User: The target is the plasmid maintenance system killer protein from Coriobacteriaceae, and the site is a largely helical patch with neighbouring loops.

Target sequence: MEILYANGRVKKICTSEKAAHKLFGGDDWLVKALHAKIQALDAAVSLRDILLQPSFHLHPLKNKGRSKLKGYYAIDVKGRSNAWRITLQPLDDNQEPFACTNIDEIAGVVRVVQIEQVSKHYG

Starting minibinder: GDDDDDESSAAFFRRNYQKAKDIVAKKMLKAMKKAKTKKEKEQAKENVRKKKVKKSSGRMAIVIFQAAETFMEMDEEELEEYLRKRKQ

How do they meet?

Reply: The binder's first helix lies against target Gln39 to Ala43, its second against Trp29 and Lys32, and its third along Trp29 to Gln39. All structures and binding effects here are computed, not measured.

User: Could phenylalanine in place of Ser9, leucine in place of Phe65 and asparagine in place of Gln66 weaken the binder's hold?

Reply: Yes, they likely weaken it greatly. In the starting design, Ser9 grazes target Gln39, Phe65 covers target Trp29, Lys32 and Ala33, and Gln66 meets target Ala36 and Lys37. The variant cannot be placed reliably. Smaller side chains on the third helix may leave gaps, but no substitution can be blamed alone.

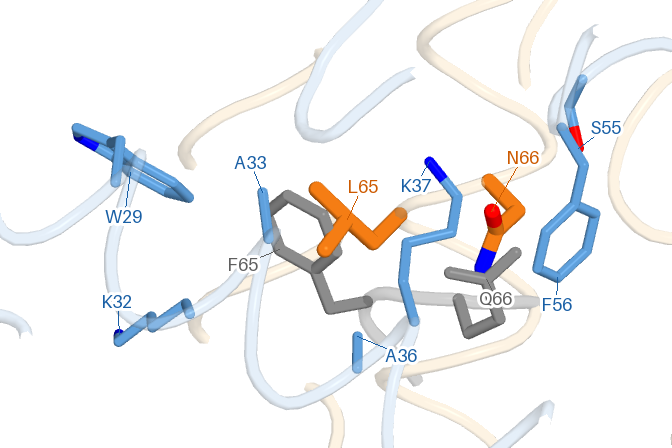
Leucine in place of Phe65 and asparagine in place of Gln66, with old side chains gray, new ones orange and target residues, including Trp29 and Lys37, blue. Each close-up shows one of several predicted models, with close polar atoms joined by dashes; the text follows the consensus of the predictions, so the two can differ.

User: So if I introduce leucine in place of Ile62, does binding go down?

Reply: No, predicted binding rises sharply. Both side chains sit on the third helix against target His35, Ala36 and Gln39, while binder Gln66 gains a hydrogen bond to target Lys37. Leucine branches farther from the backbone and may settle better into the helix. This variant becomes the incumbent, the design that further substitutions build on.

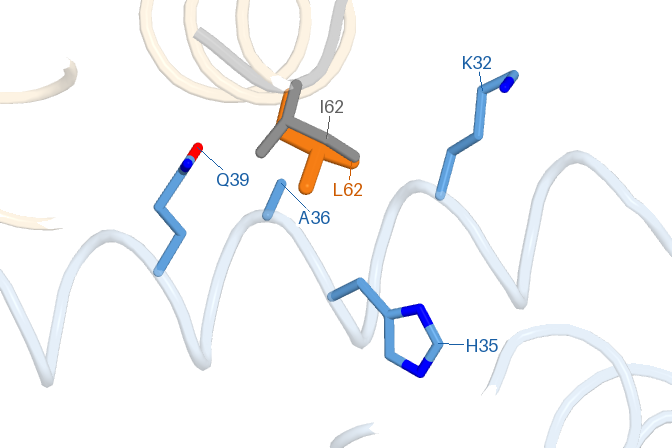
Leucine in place of Ile62, with target His35, Ala36 and Gln39.

User: Hypothetically, would glutamine in place of Glu69 and aspartate in place of Thr70 make binding worse or better?

Reply: Worse, by prediction. Both third-helix positions go from glancing contact to hydrogen bonding, Gln69 with the target's Lys78 backbone and Asp70 with its Ser55. However, binder Gln66 loses its bond to target Lys37, so new bonds need not mean a net gain.

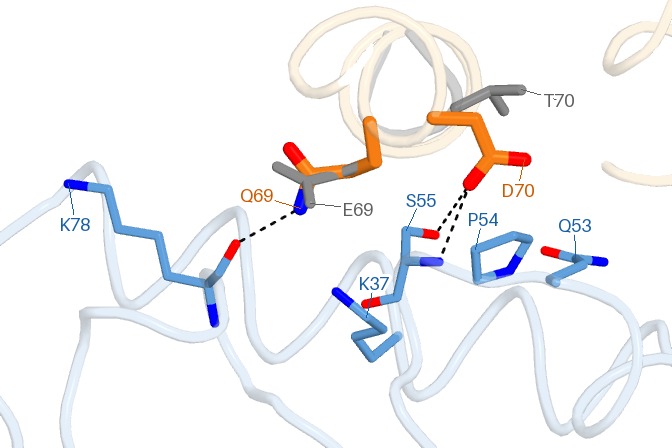
Glutamine in place of Glu69 and aspartate in place of Thr70, with target Lys37, Ser55 and Lys78.

User: Do asparagine in place of Ser9, glutamine in place of Arg49 and aspartate in place of Thr70 improve binding?

Reply: Yes, predicted binding improves, and all three join the incumbent. Position 9 still grazes target Gln39, and position 49, on the second helix, lets go of target Trp29. Binder Asp70 and Gln66 gain hydrogen bonds to target Ser55, and Glu69 forms a salt bridge with target Lys78. That polar network may explain the gain.

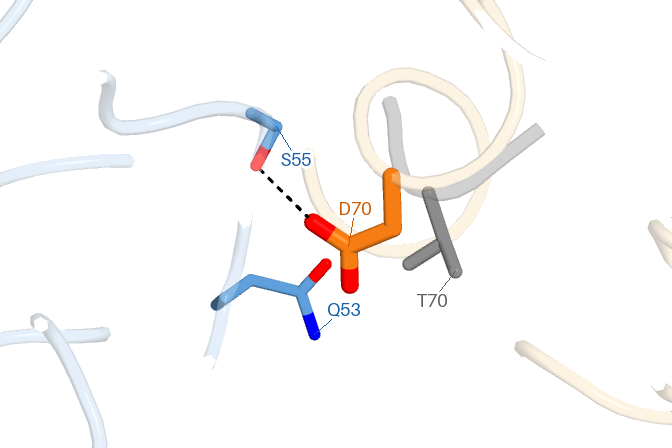
Aspartate in place of Thr70, with target Gln53 and Ser55.

User: Does histidine in place of Glu69 weaken or strengthen the association?

Reply: It is expected to weaken it. Histidine hydrogen-bonds to the target's Lys37 and Lys78 backbone, but the salt bridge disappears, as does binder Gln66's bond to Lys37. A negative charge probably suits these lysines better.

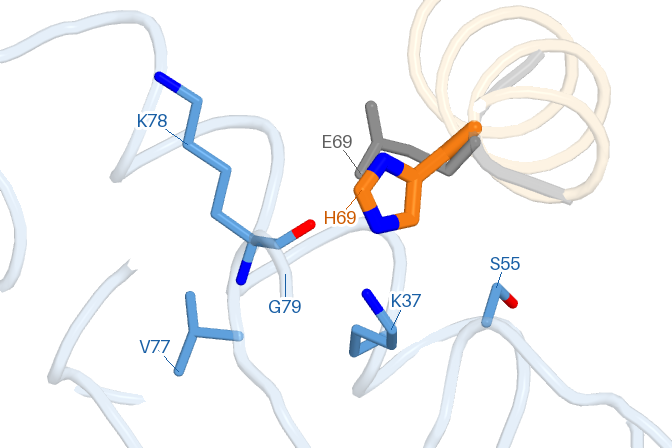
Histidine in place of Glu69, with target Lys37 and Lys78.

User: Can you tell me how binding shifts, if at all, with glutamate in place of Asn9, leucine in place of Phe13 and isoleucine in place of Phe65?

Reply: Computed binding shifts far downward. Position 9 loses its light touch on target Gln39, position 13 no longer reaches target Ala40, and position 65 misses target Ala33. The aromatic rings plausibly cover these small alanines better, though the effects cannot be separated.

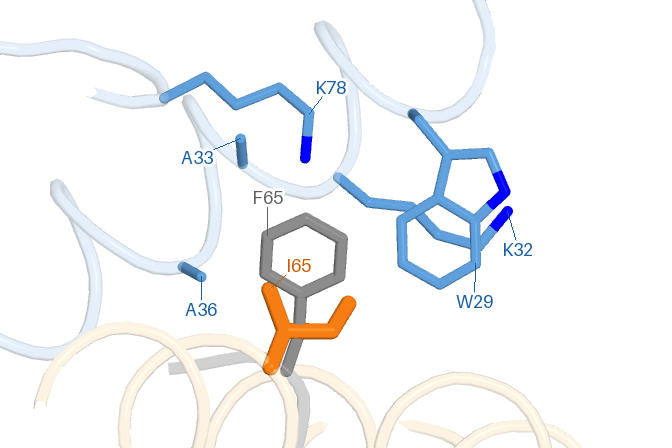
Isoleucine in place of Phe65, with target Trp29, Lys32, Ala33 and Ala36.

User: Could leucine in place of Ala10 and asparagine in place of Glu73 weaken the interaction?

Reply: Yes, likely by a lot. On the first helix, position 10 moves from target Asp42 to Ala43. In a binder loop, position 73 gives up a hydrogen bond to target His57 and a salt bridge with Arg80, and only brushes Pro54 and Ser55. Either change could be responsible.

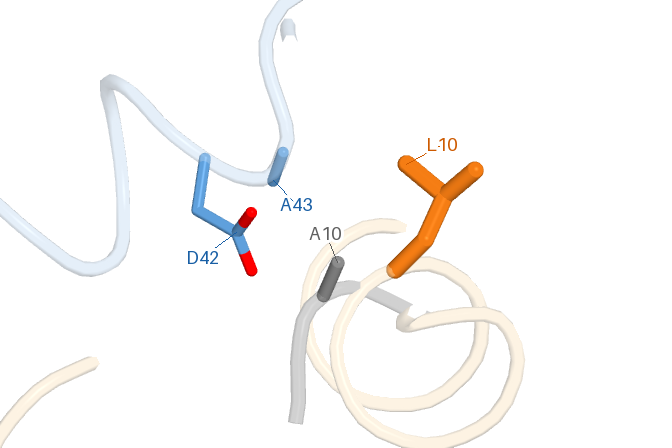
Leucine in place of Ala10, with target Asp42 and Ala43.

User: So if I introduce leucine in place of Phe71 and histidine in place of Glu73, does binding go down?

Reply: No, modelled binding goes up, and both enter the incumbent. Position 71 has no lasting target contact before or after. His73 trades the links to target His57 and Arg80 for packing against Pro54, while binder Leu62 gains contact with target Lys32 and Gln66 with target Phe56. Closer packing may outweigh the lost polar bonds.

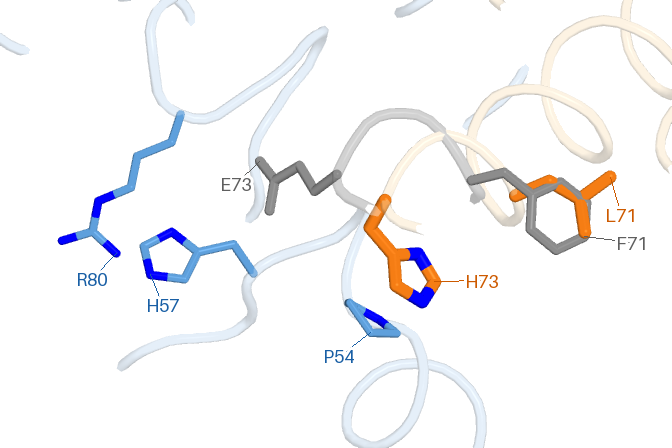
Leucine in place of Phe71 and histidine in place of Glu73, with target Pro54, His57 and Arg80.

User: Would histidine in place of Arg14, histidine in place of Tyr17 and glycine in place of Asp70 make binding worse or better?

Reply: Much worse, by prediction. His14 keeps arginine's hydrogen bond to the target's Ala43 backbone, and position 17 loses only a faint contact with target Gln53. Gly70 abandons target Gln53 and Ser55, and binder His73 leaves target Pro54. Glycine, which also tends to loosen helices, is a plausible but unproven cause.

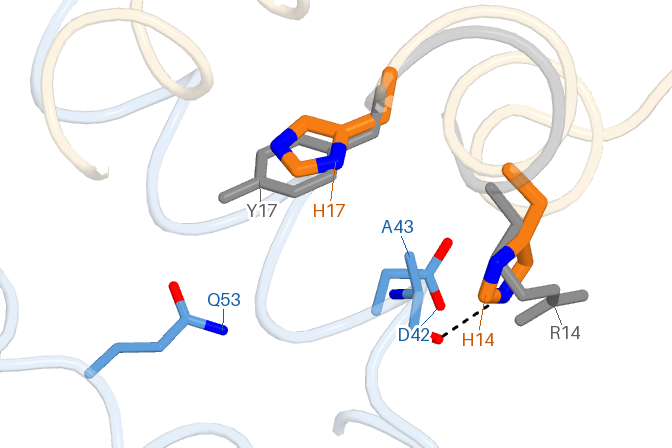
Histidines in place of Arg14 and Tyr17, with target Asp42, Ala43 and Gln53.

User: Do valine in place of Gln49 and leucine in place of Glu69 improve binding?

Reply: No, they are predicted to worsen it. The incumbent's Gln49 rests against target Trp29, a contact valine loses. Leucine cannot form the salt bridge with target Lys78, again suggesting that charge matters at position 69.

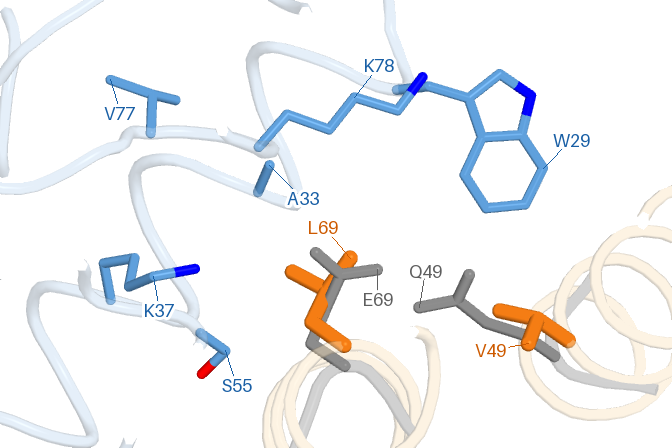
Valine in place of Gln49 and leucine in place of Glu69, with target Trp29, Lys37 and Lys78.

User: Does the variant with glutamate in place of Gln49, methionine in place of Lys50 and glutamate in place of Phe65 weaken or strengthen the association?

Reply: It is expected to weaken it severely. All three original residues touch target Trp29. The variant has no trustworthy placement, so its contacts are unknown, but a carboxylate is probably a poor replacement for a ring on this nonpolar patch.

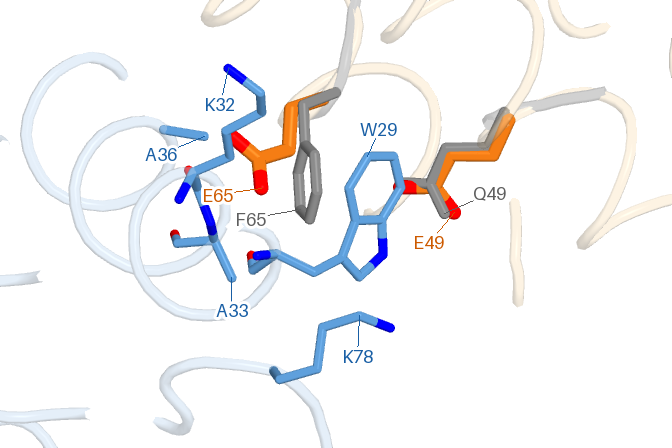
Glutamates in place of Gln49 and Phe65, overlaid on the incumbent's pose, with target Trp29, Lys32 and Ala33.

User: How does binding shift, if at all, with tryptophan in place of Phe13 and glutamine in place of Glu69?

Reply: Predicted binding hardly shifts, so the incumbent stays. Tryptophan keeps phenylalanine's contacts and adds target Ala36, while Gln69 swaps the salt bridge with target Lys78 for a hydrogen bond to its backbone. A gain may cancel a loss, or both effects may be small.

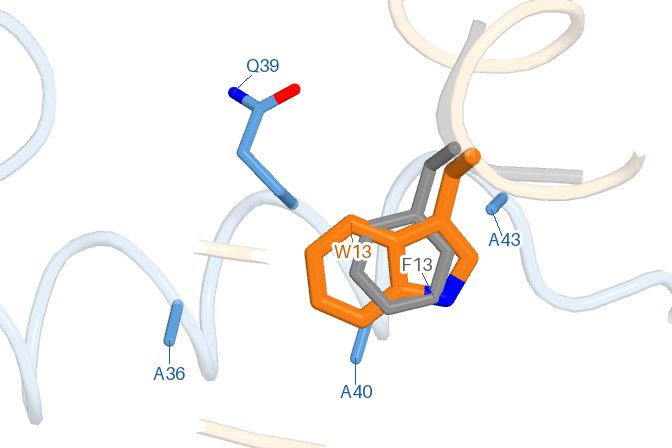
Tryptophan in place of Phe13, with target Ala36, Gln39, Ala40 and Ala43.

User: Could aspartate in place of Gln66 weaken the interaction?

Reply: Yes, it likely weakens it greatly. Gln66 lies against target Lys37 and Phe56 and hydrogen-bonds to Ser55, whereas aspartate meets only Ala36. It seems too short to span the site, and its charge may be costly to bury.

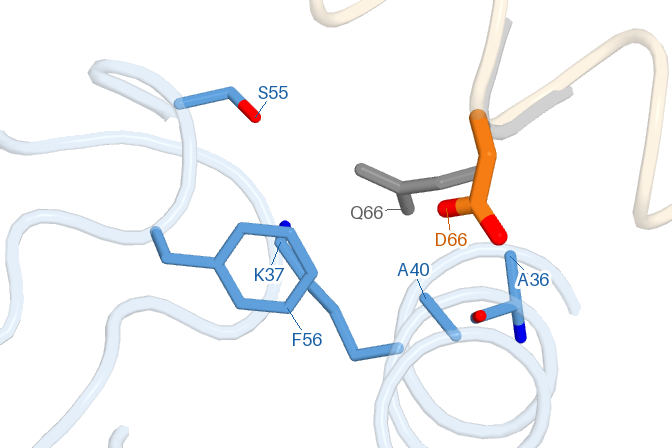
Aspartate in place of Gln66, with target Ala36, Lys37, Ser55 and Phe56.

User: So if I introduce serine in place of Val53, does binding go down?

Reply: No, computed binding holds steady, and the incumbent stands. Valine, on the second helix, touches target Trp29 and Lys32, while serine just skims Lys32. That packing appears dispensable.

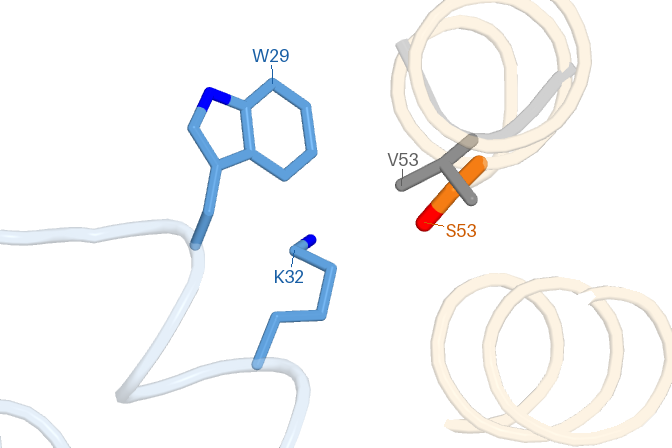
Serine in place of Val53, with target Trp29 and Lys32.

User: Hypothetically, would tyrosine in place of Phe65 make binding worse or better?

Reply: Neither, by prediction, so phenylalanine stays. Tyrosine loses the incumbent's contact with target Lys78 but still covers Trp29, Lys32, Ala33 and Ala36, suggesting that the ring is what counts.

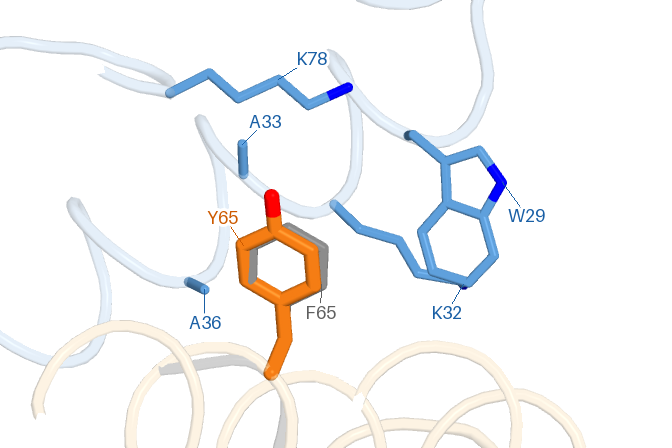
Tyrosine in place of Phe65, with target Trp29, Lys32, Ala33, Ala36 and Lys78.

User: Does arginine in place of Ala10 improve binding?

Reply: No, it is predicted to be roughly neutral and is not kept. Arginine retains alanine's contact with target Asp42, adding a salt bridge to it and hydrogen bonds to the target backbone at Met1 and Asp42. The cost of desolvating and ordering a long side chain may offset these.

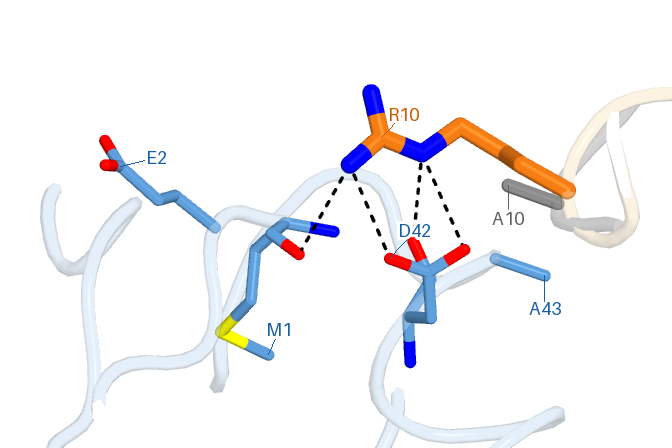
Arginine in place of Ala10, with target Met1 and Asp42.

User: Which design is best overall?

Reply: The incumbent, carrying Asn9, Gln49, Leu62, Asp70, Leu71 and His73. It is predicted to bind far better than the start, with a confidently modelled interface.

Final sequence: GDDDDDESNAAFFRRNYQKAKDIVAKKMLKAMKKAKTKKEKEQAKENVQKKKVKKSSGRMALVIFQAAEDLMHMDEEELEEYLRKRKQ

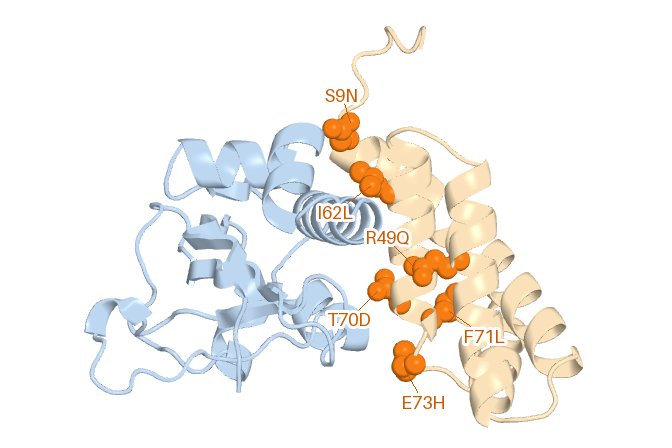
The final complex, with the target pale blue, the binder pale orange and side chains that differ from the start as orange spheres.

User: What does this target want from a binder?

Reply: The predictions favor an interface carried mainly by the binder's third helix: leucine at 62 against target His35 and Ala36, phenylalanine or tyrosine at 65 over target Trp29 and Ala33, and glutamine at 66 reaching target Ser55 and Phe56. Glutamate at 69 suits target Lys78. On evidence from combined substitutions only, they also favor aspartate at 70 for target Ser55, histidine at 73 against target Pro54, and an aromatic ring at 13 over target Ala40.

Binder position 53 tolerates serine, and position 10 accepts alanine or arginine. The predictions argue against aspartate at 66 and histidine at 69 and, less directly, against leucine at 10, glycine at 70 and removing the rings at 13 and 65.